Mutations in a minibinder against an antibiotic biosynthesis monooxygenase

The target is an antibiotic biosynthesis monooxygenase from Actinomycetes, or possibly one domain of it.

Target sequence: MTDPEGNEFCVERSAAERGYAGPREGAAPTPSFANVGTLTAQPGRRDEVVALLTRSSDELRRAGCLLYEVGTNDEQPDVVFVAELWTSAEAHRASLQLPSVKAAIAEAMPLLTGDFGGFRFDVAGSPLR

Starting binder sequence: MSIVEEAIEKAKKNRYGPLEIERKAGLSDTVNIFYRNGVFKIFVISADPDDDDSEYYNVEFTEEELKEILEEIVRKRRQR

Folding the sequences together gives this model.
Amino acid sequence: MTDPEGNEFCVERSAAERGYAGPREGAAPTPSFANVGTLTAQPGRRDEVVALLTRSSDELRRAGCLLYEVGTNDEQPDVVFVAELWTSAEAHRASLQLPSVKAAIAEAMPLLTGDFGGFRFDVAGSPLR
Amino acid sequence: MSIVEEAIEKAKKNRYGPLEIERKAGLSDTVNIFYRNGVFKIFVISADPDDDDSEYYNVEFTEEELKEILEEIVRKRRQR
Repeated sequence: MTDPEGNEFCVERSAAERGYAGPREGAAPTPSFANVGTLTAQPGRRDEVVALLTRSSDELRRAGCLLYEVGTNDEQPDVVFVAELWTSAEAHRASLQLPSVKAAIAEAMPLLTGDFGGFRFDVAGSPLR
Repeated sequence: MSIVEEAIEKAKKNRYGPLEIERKAGLSDTVNIFYRNGVFKIFVISADPDDDDSEYYNVEFTEEELKEILEEIVRKRRQR
């Protein structure tokens, strides 16, 4: 089951920038922090959670987010998976104070059961970067 | 129905939250209340960029425990 230790998967921000396809110019920033987790949607509400989390926005990139993927699988029909890479843990914490992020969290919470899971880790290396 | 009982029934329908609680200038906690199977979960997002220990935490109460807490709070406020 999910991690009960209060390392609750970050209540998700609106729309990751993954789909905007804008060019990423220059040297790519190196990730140092990962936040991977799950949200559980109220029955029948998973697609709405996914839609909310995948709405386009460029604020995550400006805040230091390097990867934000939202996924599902059929075996866990109410669960939404999110994987995030950040330039730093500090950037991730600061992003949770952004008004846009707080607004997205407020929009998401009624769709969720409150069963969060996941873990965070420091990135030790990035062989494909 | 008492004010506490009304609040409990409203919270069971997920009508409370998110609340913003300012801790200091530029830093707020977001508080949400979830209810499932007789248990309330008060979920707090408290992310201070300068403090590694403060991102998420929660406290769980049964309905009875939450009622007892709320009744005590109401009693104390009426004594002021």

All structures and outcomes described here are computed predictions, plausible but unconfirmed by measurement.

1. The first mutant makes N14Y and F34L in the starting binder, the initial parent. N14, in helix 1, grazes target M109 and P110, while F34, in strand 2, rests against target M109, L112, T113, G114 and F116. Computed binding goes down. The mutant cannot be placed reliably, but leucine may cover this largely nonpolar patch less well than an aromatic ring.

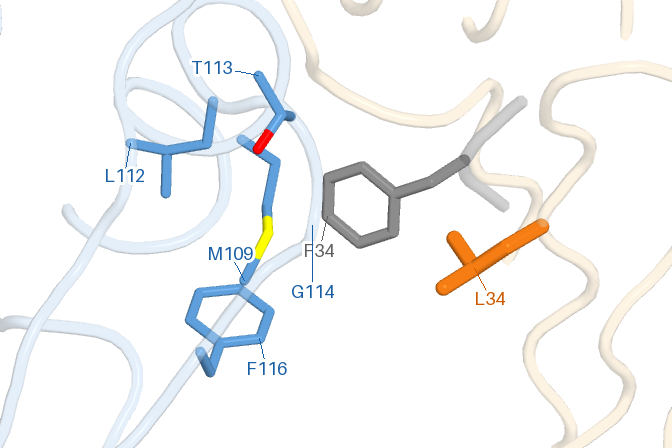
F34L is overlaid on the parent's pose by target M109, L112 and F116, with the old side chain gray, the new orange and target residues blue. Throughout, dashed lines are the polar contacts of just the one model drawn; a bond that most other predictions lack is treated as absent in the text.

2. N14T and F34M replace the same residues, one at the edge of target M109 and P110, the other against the patch from M109 to F116. The pair is predicted to be deleterious, and its pose is uncertain. Flexible methionine may also be a poor substitute for a flat ring, although N14T could contribute.

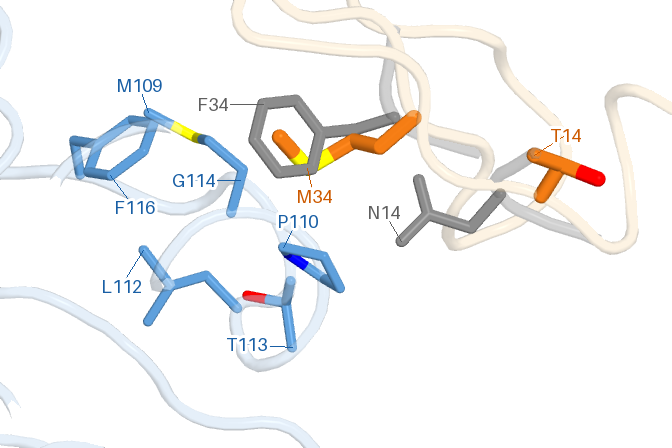
F34M and N14T are overlaid on the parent's pose near target M109, P110 and F116.

3. This mutant combines R36E, A47T and D52Q. R36, in strand 2, forms a salt bridge with target D115. Loop residue A47 touches target R93 and L96 and makes a backbone hydrogen bond to Q97, while binder D52 brushes target R93. The mutations are expected to hurt. No dependable pose emerges, though glutamate near target D115 could introduce repulsion.

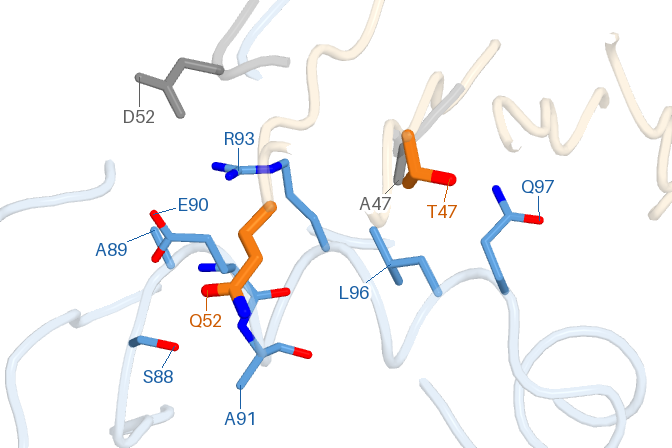
A47T and D52Q are overlaid on the parent's pose near target R93, L96 and Q97.

4. L27Q, F43I and I45V alter strands 2 and 3. L27 contacts target Q97, F43 lies against target M109 and F116, and I45 meets target L96 and I105. The combination is predicted to diminish binding. Its contacts are uncertain, but each mutation removes nonpolar surface, which may loosen the packing.

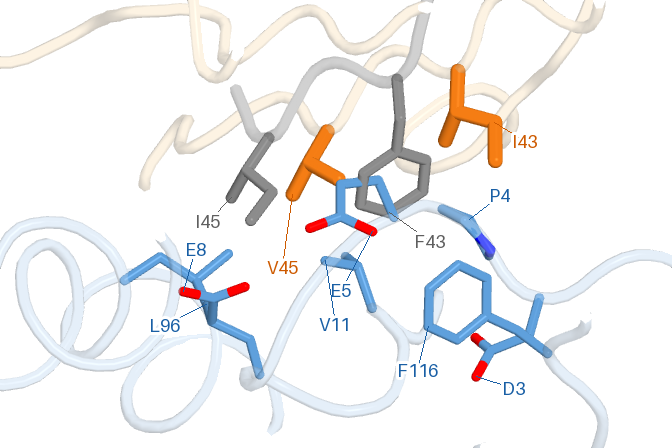
F43I and I45V are shown with target P4, V11, L96 and F116.

5. E20L replaces a strand 1 glutamate paired with target K102, and A47E replaces the alanine beside target R93, L96 and Q97. Computed binding falls, and no clear placement is found. Either the loss of the salt bridge or crowding at binder position 47 could be responsible.

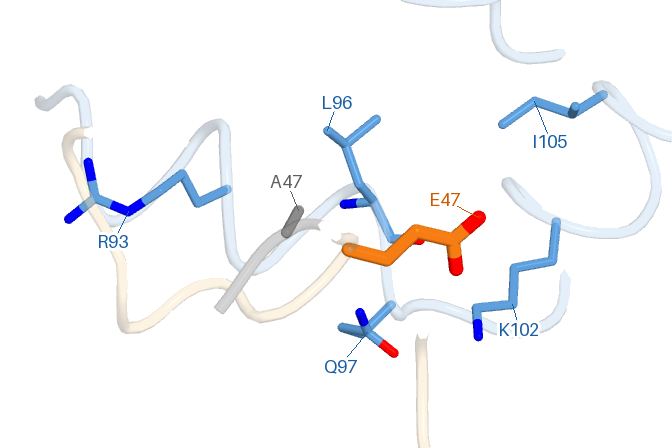
A47E is overlaid on the parent's pose near target R93, L96 and Q97.

6. F43Y, P49E and Y57N come together. F43 contacts target M109 and F116, loop residue P49 touches target A94 and bonds through its backbone to R93, and binder Y57 has no stable partner. The set is predicted to be deleterious. Without a trustworthy pose, the cause cannot be assigned.

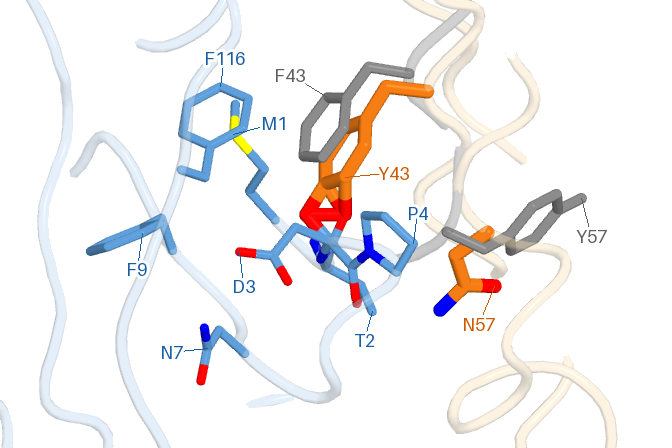
F43Y and Y57N are shown with target P4, N7, F9 and F116.

7. D48S changes a loop residue with a backbone hydrogen bond to target R93, and L66A shortens a helix 2 residue with no lasting target contact. Computed binding goes up sharply, and this mutant becomes the parent. Neither new residue holds the target, but the binder shifts. Its Y16 now meets target M109 and P110, and its K41 pairs with target D115, while its P18, E20 and L27 lose their respective interactions with target A106, K102 and Q97. The benefit seems indirect and could stem from either mutation.

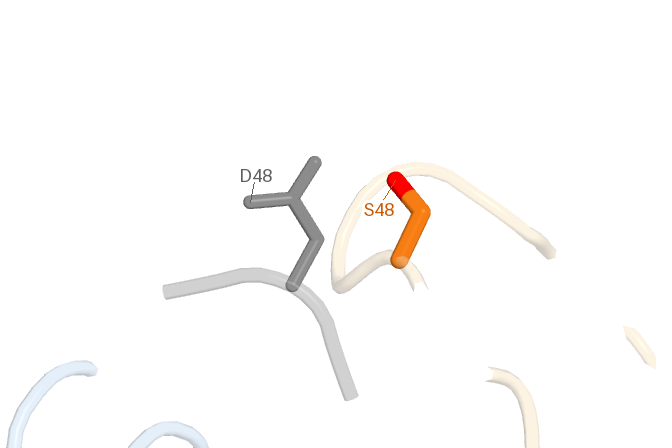
D48S is shown with no target residue near enough to draw.

8. Y16K and P49K put lysines in place of the strand 1 tyrosine on target M109 and P110 and the proline against target R93. The pair is expected to hurt. In an altered pose, K16 touches target E107 and P110 but not M109, and K49 stays beside target R93. Binder E20 and L27 regain their partners. Poorer coverage of target M109, or positive charge near its arginine, may outweigh those gains.

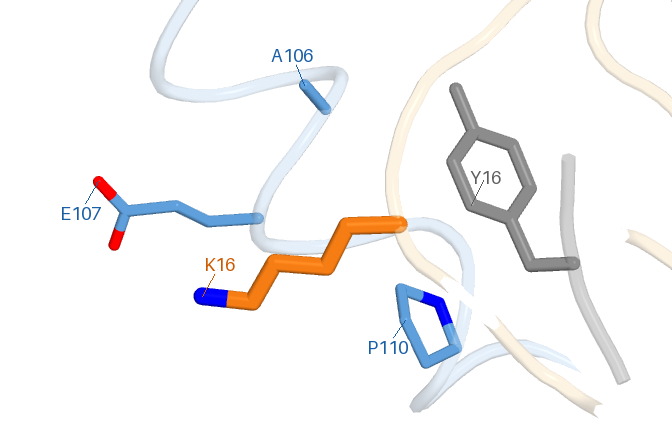
Y16K is shown by target A106, E107 and P110, with the parent overlaid on the new pose.

9. P49E alone replaces the loop proline that leans on target R93. It is predicted to boost binding and is carried forward. The pose adjusts, and E49 lies against target R93 despite the nearby like charge of target E90. An acidic side chain may suit the arginine, or the loop may benefit from added flexibility. In mutant 6, the accompanying mutations or the different parent may have masked this effect.

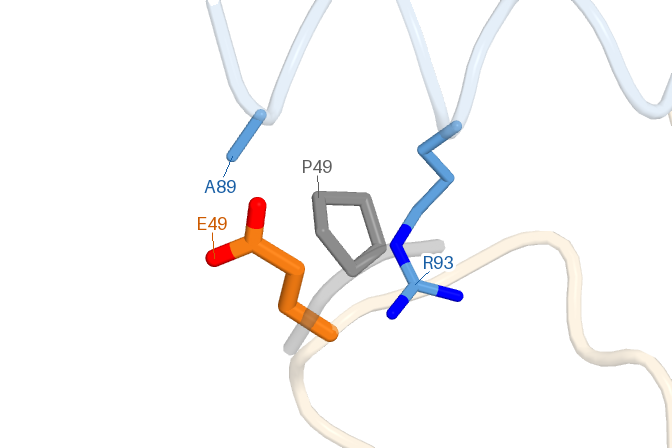
P49E is shown by target A89 and R93, with the parent overlaid on the new pose.

10. R15N, Y16Q and F34Q introduce amide side chains. Loop residue R15 touches target Q42, Y16 covers target M109 and P110, and F34 occupies the target patch from M109 to F116. Computed binding drops steeply. The pose is unresolved, but polar amides probably compensate poorly for aromatic rings around target M109.

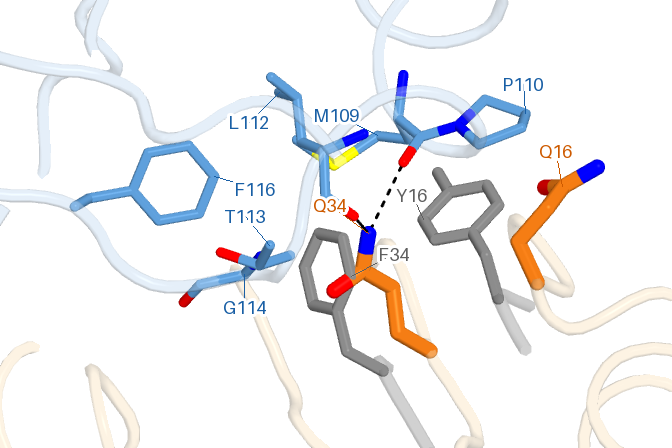
F34Q and Y16Q are shown with target M109, P110, L112 and F116.

11. K41G removes the strand 3 lysine paired with target D115, and E49D shortens the glutamate against target R93. The mutant is predicted to be strongly deleterious. G41 makes no persistent contact, and D49 scarcely reaches target R93. The lost salt bridge, a more flexible strand and the shorter reach of aspartate may all contribute.

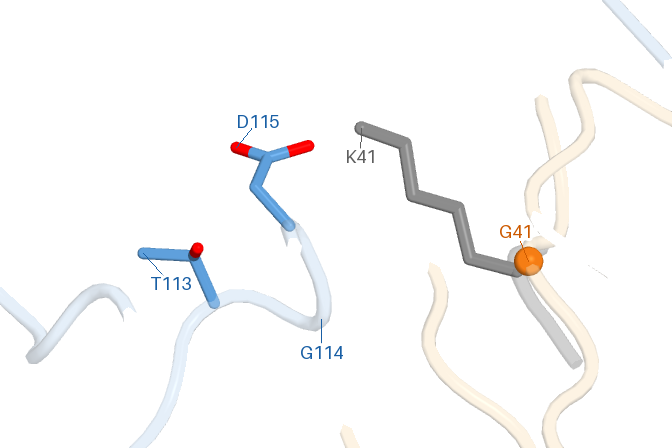
K41G is shown with target T113, G114 and D115.

12. This mutant carries N32F, F43I and Y57L. N32, in strand 2, touches target M109, F43 meets target N7, M109 and F116, and loop residue Y57 now rests on target P4. The set is predicted to diminish binding. As the binder moves, F32 contacts target I105 and M109, both I43 and L57 meet target F116, and binder R15 bonds to the backbone of target P110 and L112. Binder F34, however, loses target F116, which may offset these additions.

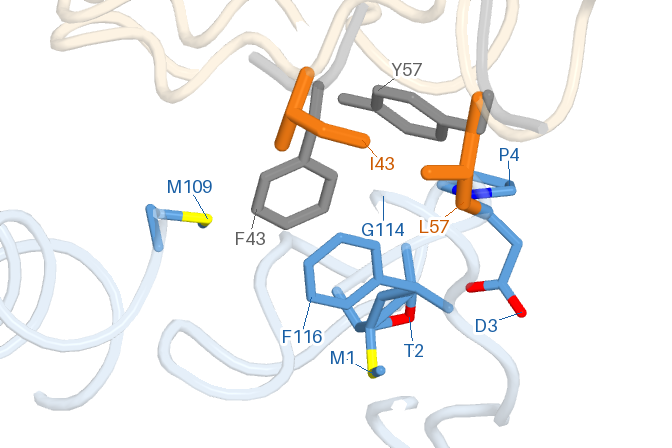
F43I and Y57L are shown with target P4, M109 and F116.

13. Y16L, F43S and Y57R each replace an aromatic residue: Y16 on target M109 and P110, F43 on target N7, M109 and F116, and Y57 on target P4. The combination is predicted to be beneficial and becomes the parent. L16 preserves the tyrosine's contacts, S43 and R57 touch target F116, and R57 hydrogen bonds to the backbone of target G118. In the shifted pose, binder R15 bonds to the backbone of target P110 and L112, and binder T30 to target K102. Adding hydrogen bonds while retaining F34's packing may explain the gain, though no single mutation can be credited.

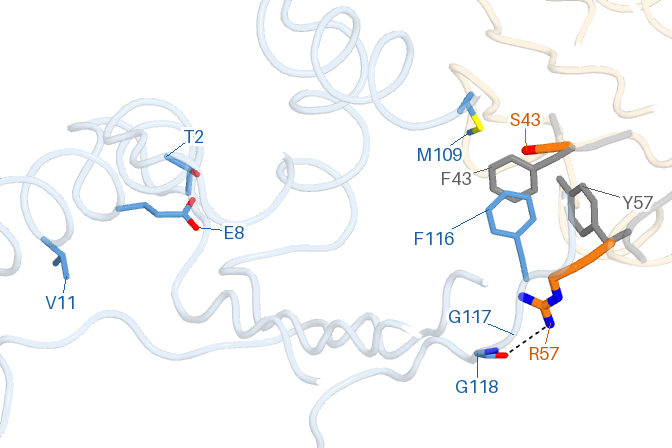
Y57R and F43S are shown with target M109, F116, G117 and G118.

14. T30D places an acid where the strand 2 threonine hydrogen bonds to target K102. Computed binding goes down markedly. Despite the opposite charges, D30 forms no stable contact. The binder moves, and its R15 loses target Q42 and the backbone of P110 and L112, suggesting that a local change can disturb anchoring elsewhere.

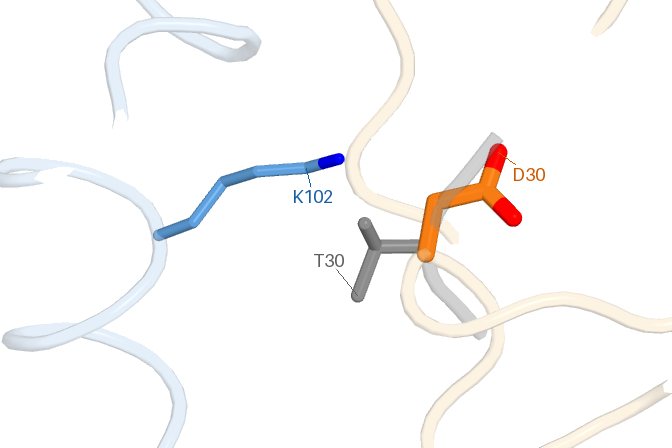
T30D is shown with target K102.

15. T30D and N32Y change strand 2 neighbours that contact target K102 and M109, respectively. The pair is expected to hurt considerably. Y32 reaches target I105 and M109, but D30 is unpartnered, and binder R15 loses the same contacts as the pose changes. The added packing apparently cannot compensate.

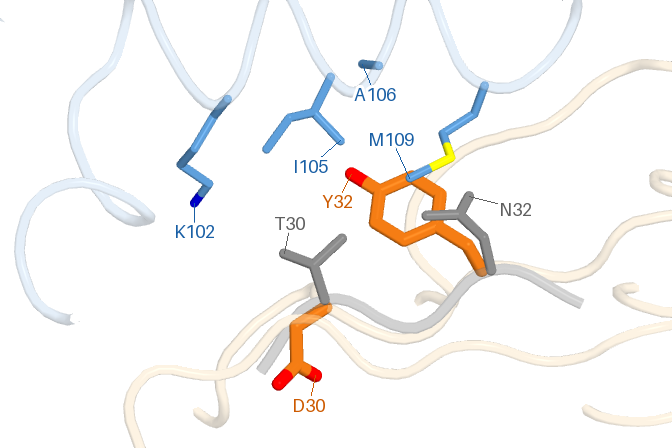
N32Y and T30D are shown with target K102, I105, A106 and M109.

16. N32Y is paired with N58V. N32 lies against target M109, and loop residue N58 hydrogen bonds to the backbone of target F116. The mutations are predicted to diminish binding greatly. Y32 meets target I105 and M109, while V58, whose side chain cannot hydrogen bond, disengages. The shifted binder also loses its R15 bond to target L112, its E20 salt bridge to target K102 and its L27 contact with target Q97. Together these losses probably outweigh the extra packing.

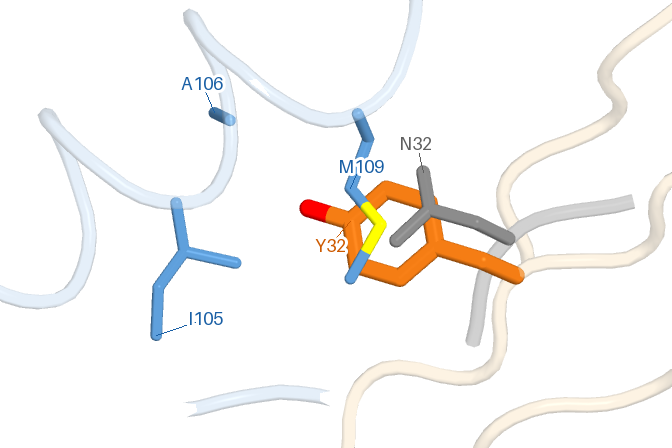
N32Y is shown with target I105, A106 and M109.

17. T30D, N32Y and S43K alter residues touching target K102, M109 and F116, respectively. Computed binding falls sharply. Here D30 does form a salt bridge with target K102, Y32 covers target I105, A106 and M109, and K43 retains target F116. Yet the binder moves and its R15 loses its contacts, as in every T30D mutant, so that loss may matter more than the local pairing.

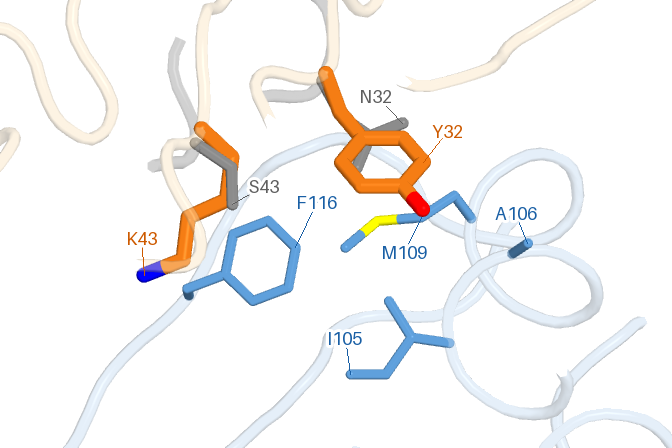
N32Y and S43K are shown with target I105, A106, M109 and F116.

18. N32Y alone enlarges the residue beside target M109. It is predicted to be deleterious. Y32 adds contact with target I105, but binder T30 loses its hydrogen bond to target K102, perhaps disturbed by the neighbouring ring. The decline is smaller than in mutant 16, implying that N58V carries its own cost there.

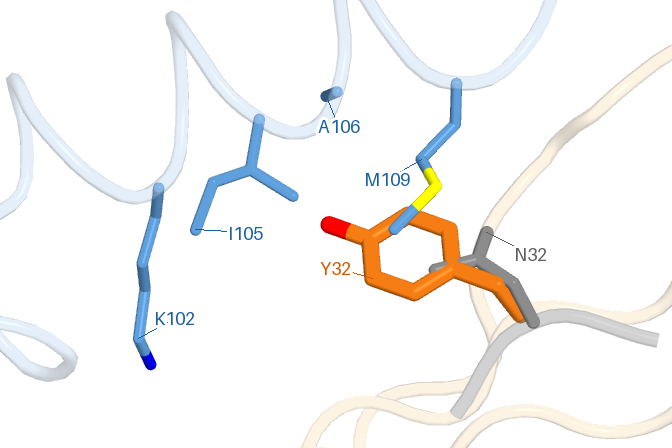
N32Y is shown with target K102, I105, A106 and M109.

The best design is mutant 13, which carries Y16L, F43S, D48S, P49E, Y57R and L66A. Its interface is modelled with confidence, and its predicted binding is far better than that of the starting binder.

Final binder sequence: MSIVEEAIEKAKKNRLGPLEIERKAGLSDTVNIFYRNGVFKISVISASEDDDDSEYRNVEFTEEEAKEILEEIVRKRRQR

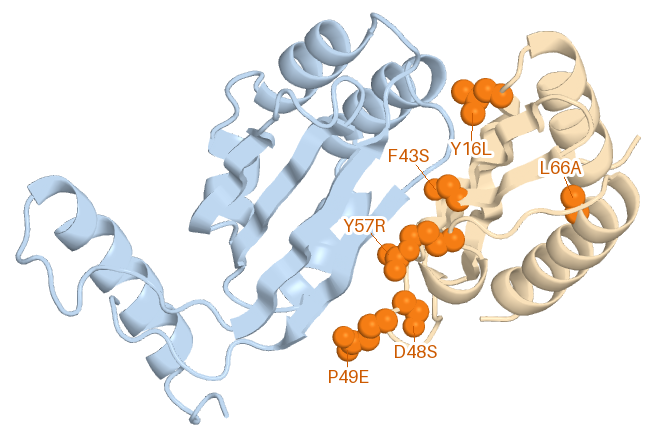
The final complex is shown with the target pale blue, the binder pale orange and side chains that differ from the start as orange spheres.

The predictions favor a binder that covers the target's nonpolar surface: phenylalanine at position 34 against the target stretch from M109 to F116, leucine or tyrosine at 16 over target M109 and P110, and isoleucine at 45 against target L96 and I105. Position 43 need not be aromatic, at least alongside binder L16 and R57.

Around this core they favor well-placed polar side chains. Binder R15, R57 and N58 hydrogen bond to the target backbone, K41 pairs with target D115, E20 and T30 engage target K102, and E49 reaches target R93. Binder S48 and A66 are favored as a pair, apparently through their effect on the pose.

The clearest things to avoid are aspartate at binder position 30 and tyrosine at 32, each predicted to hurt on its own. Combined mutations also argue, less directly, against replacing F34, placing lysine or glutamine at 16, or removing K41 or N58. An extra contact is not expected to help when it comes at the expense of established anchors.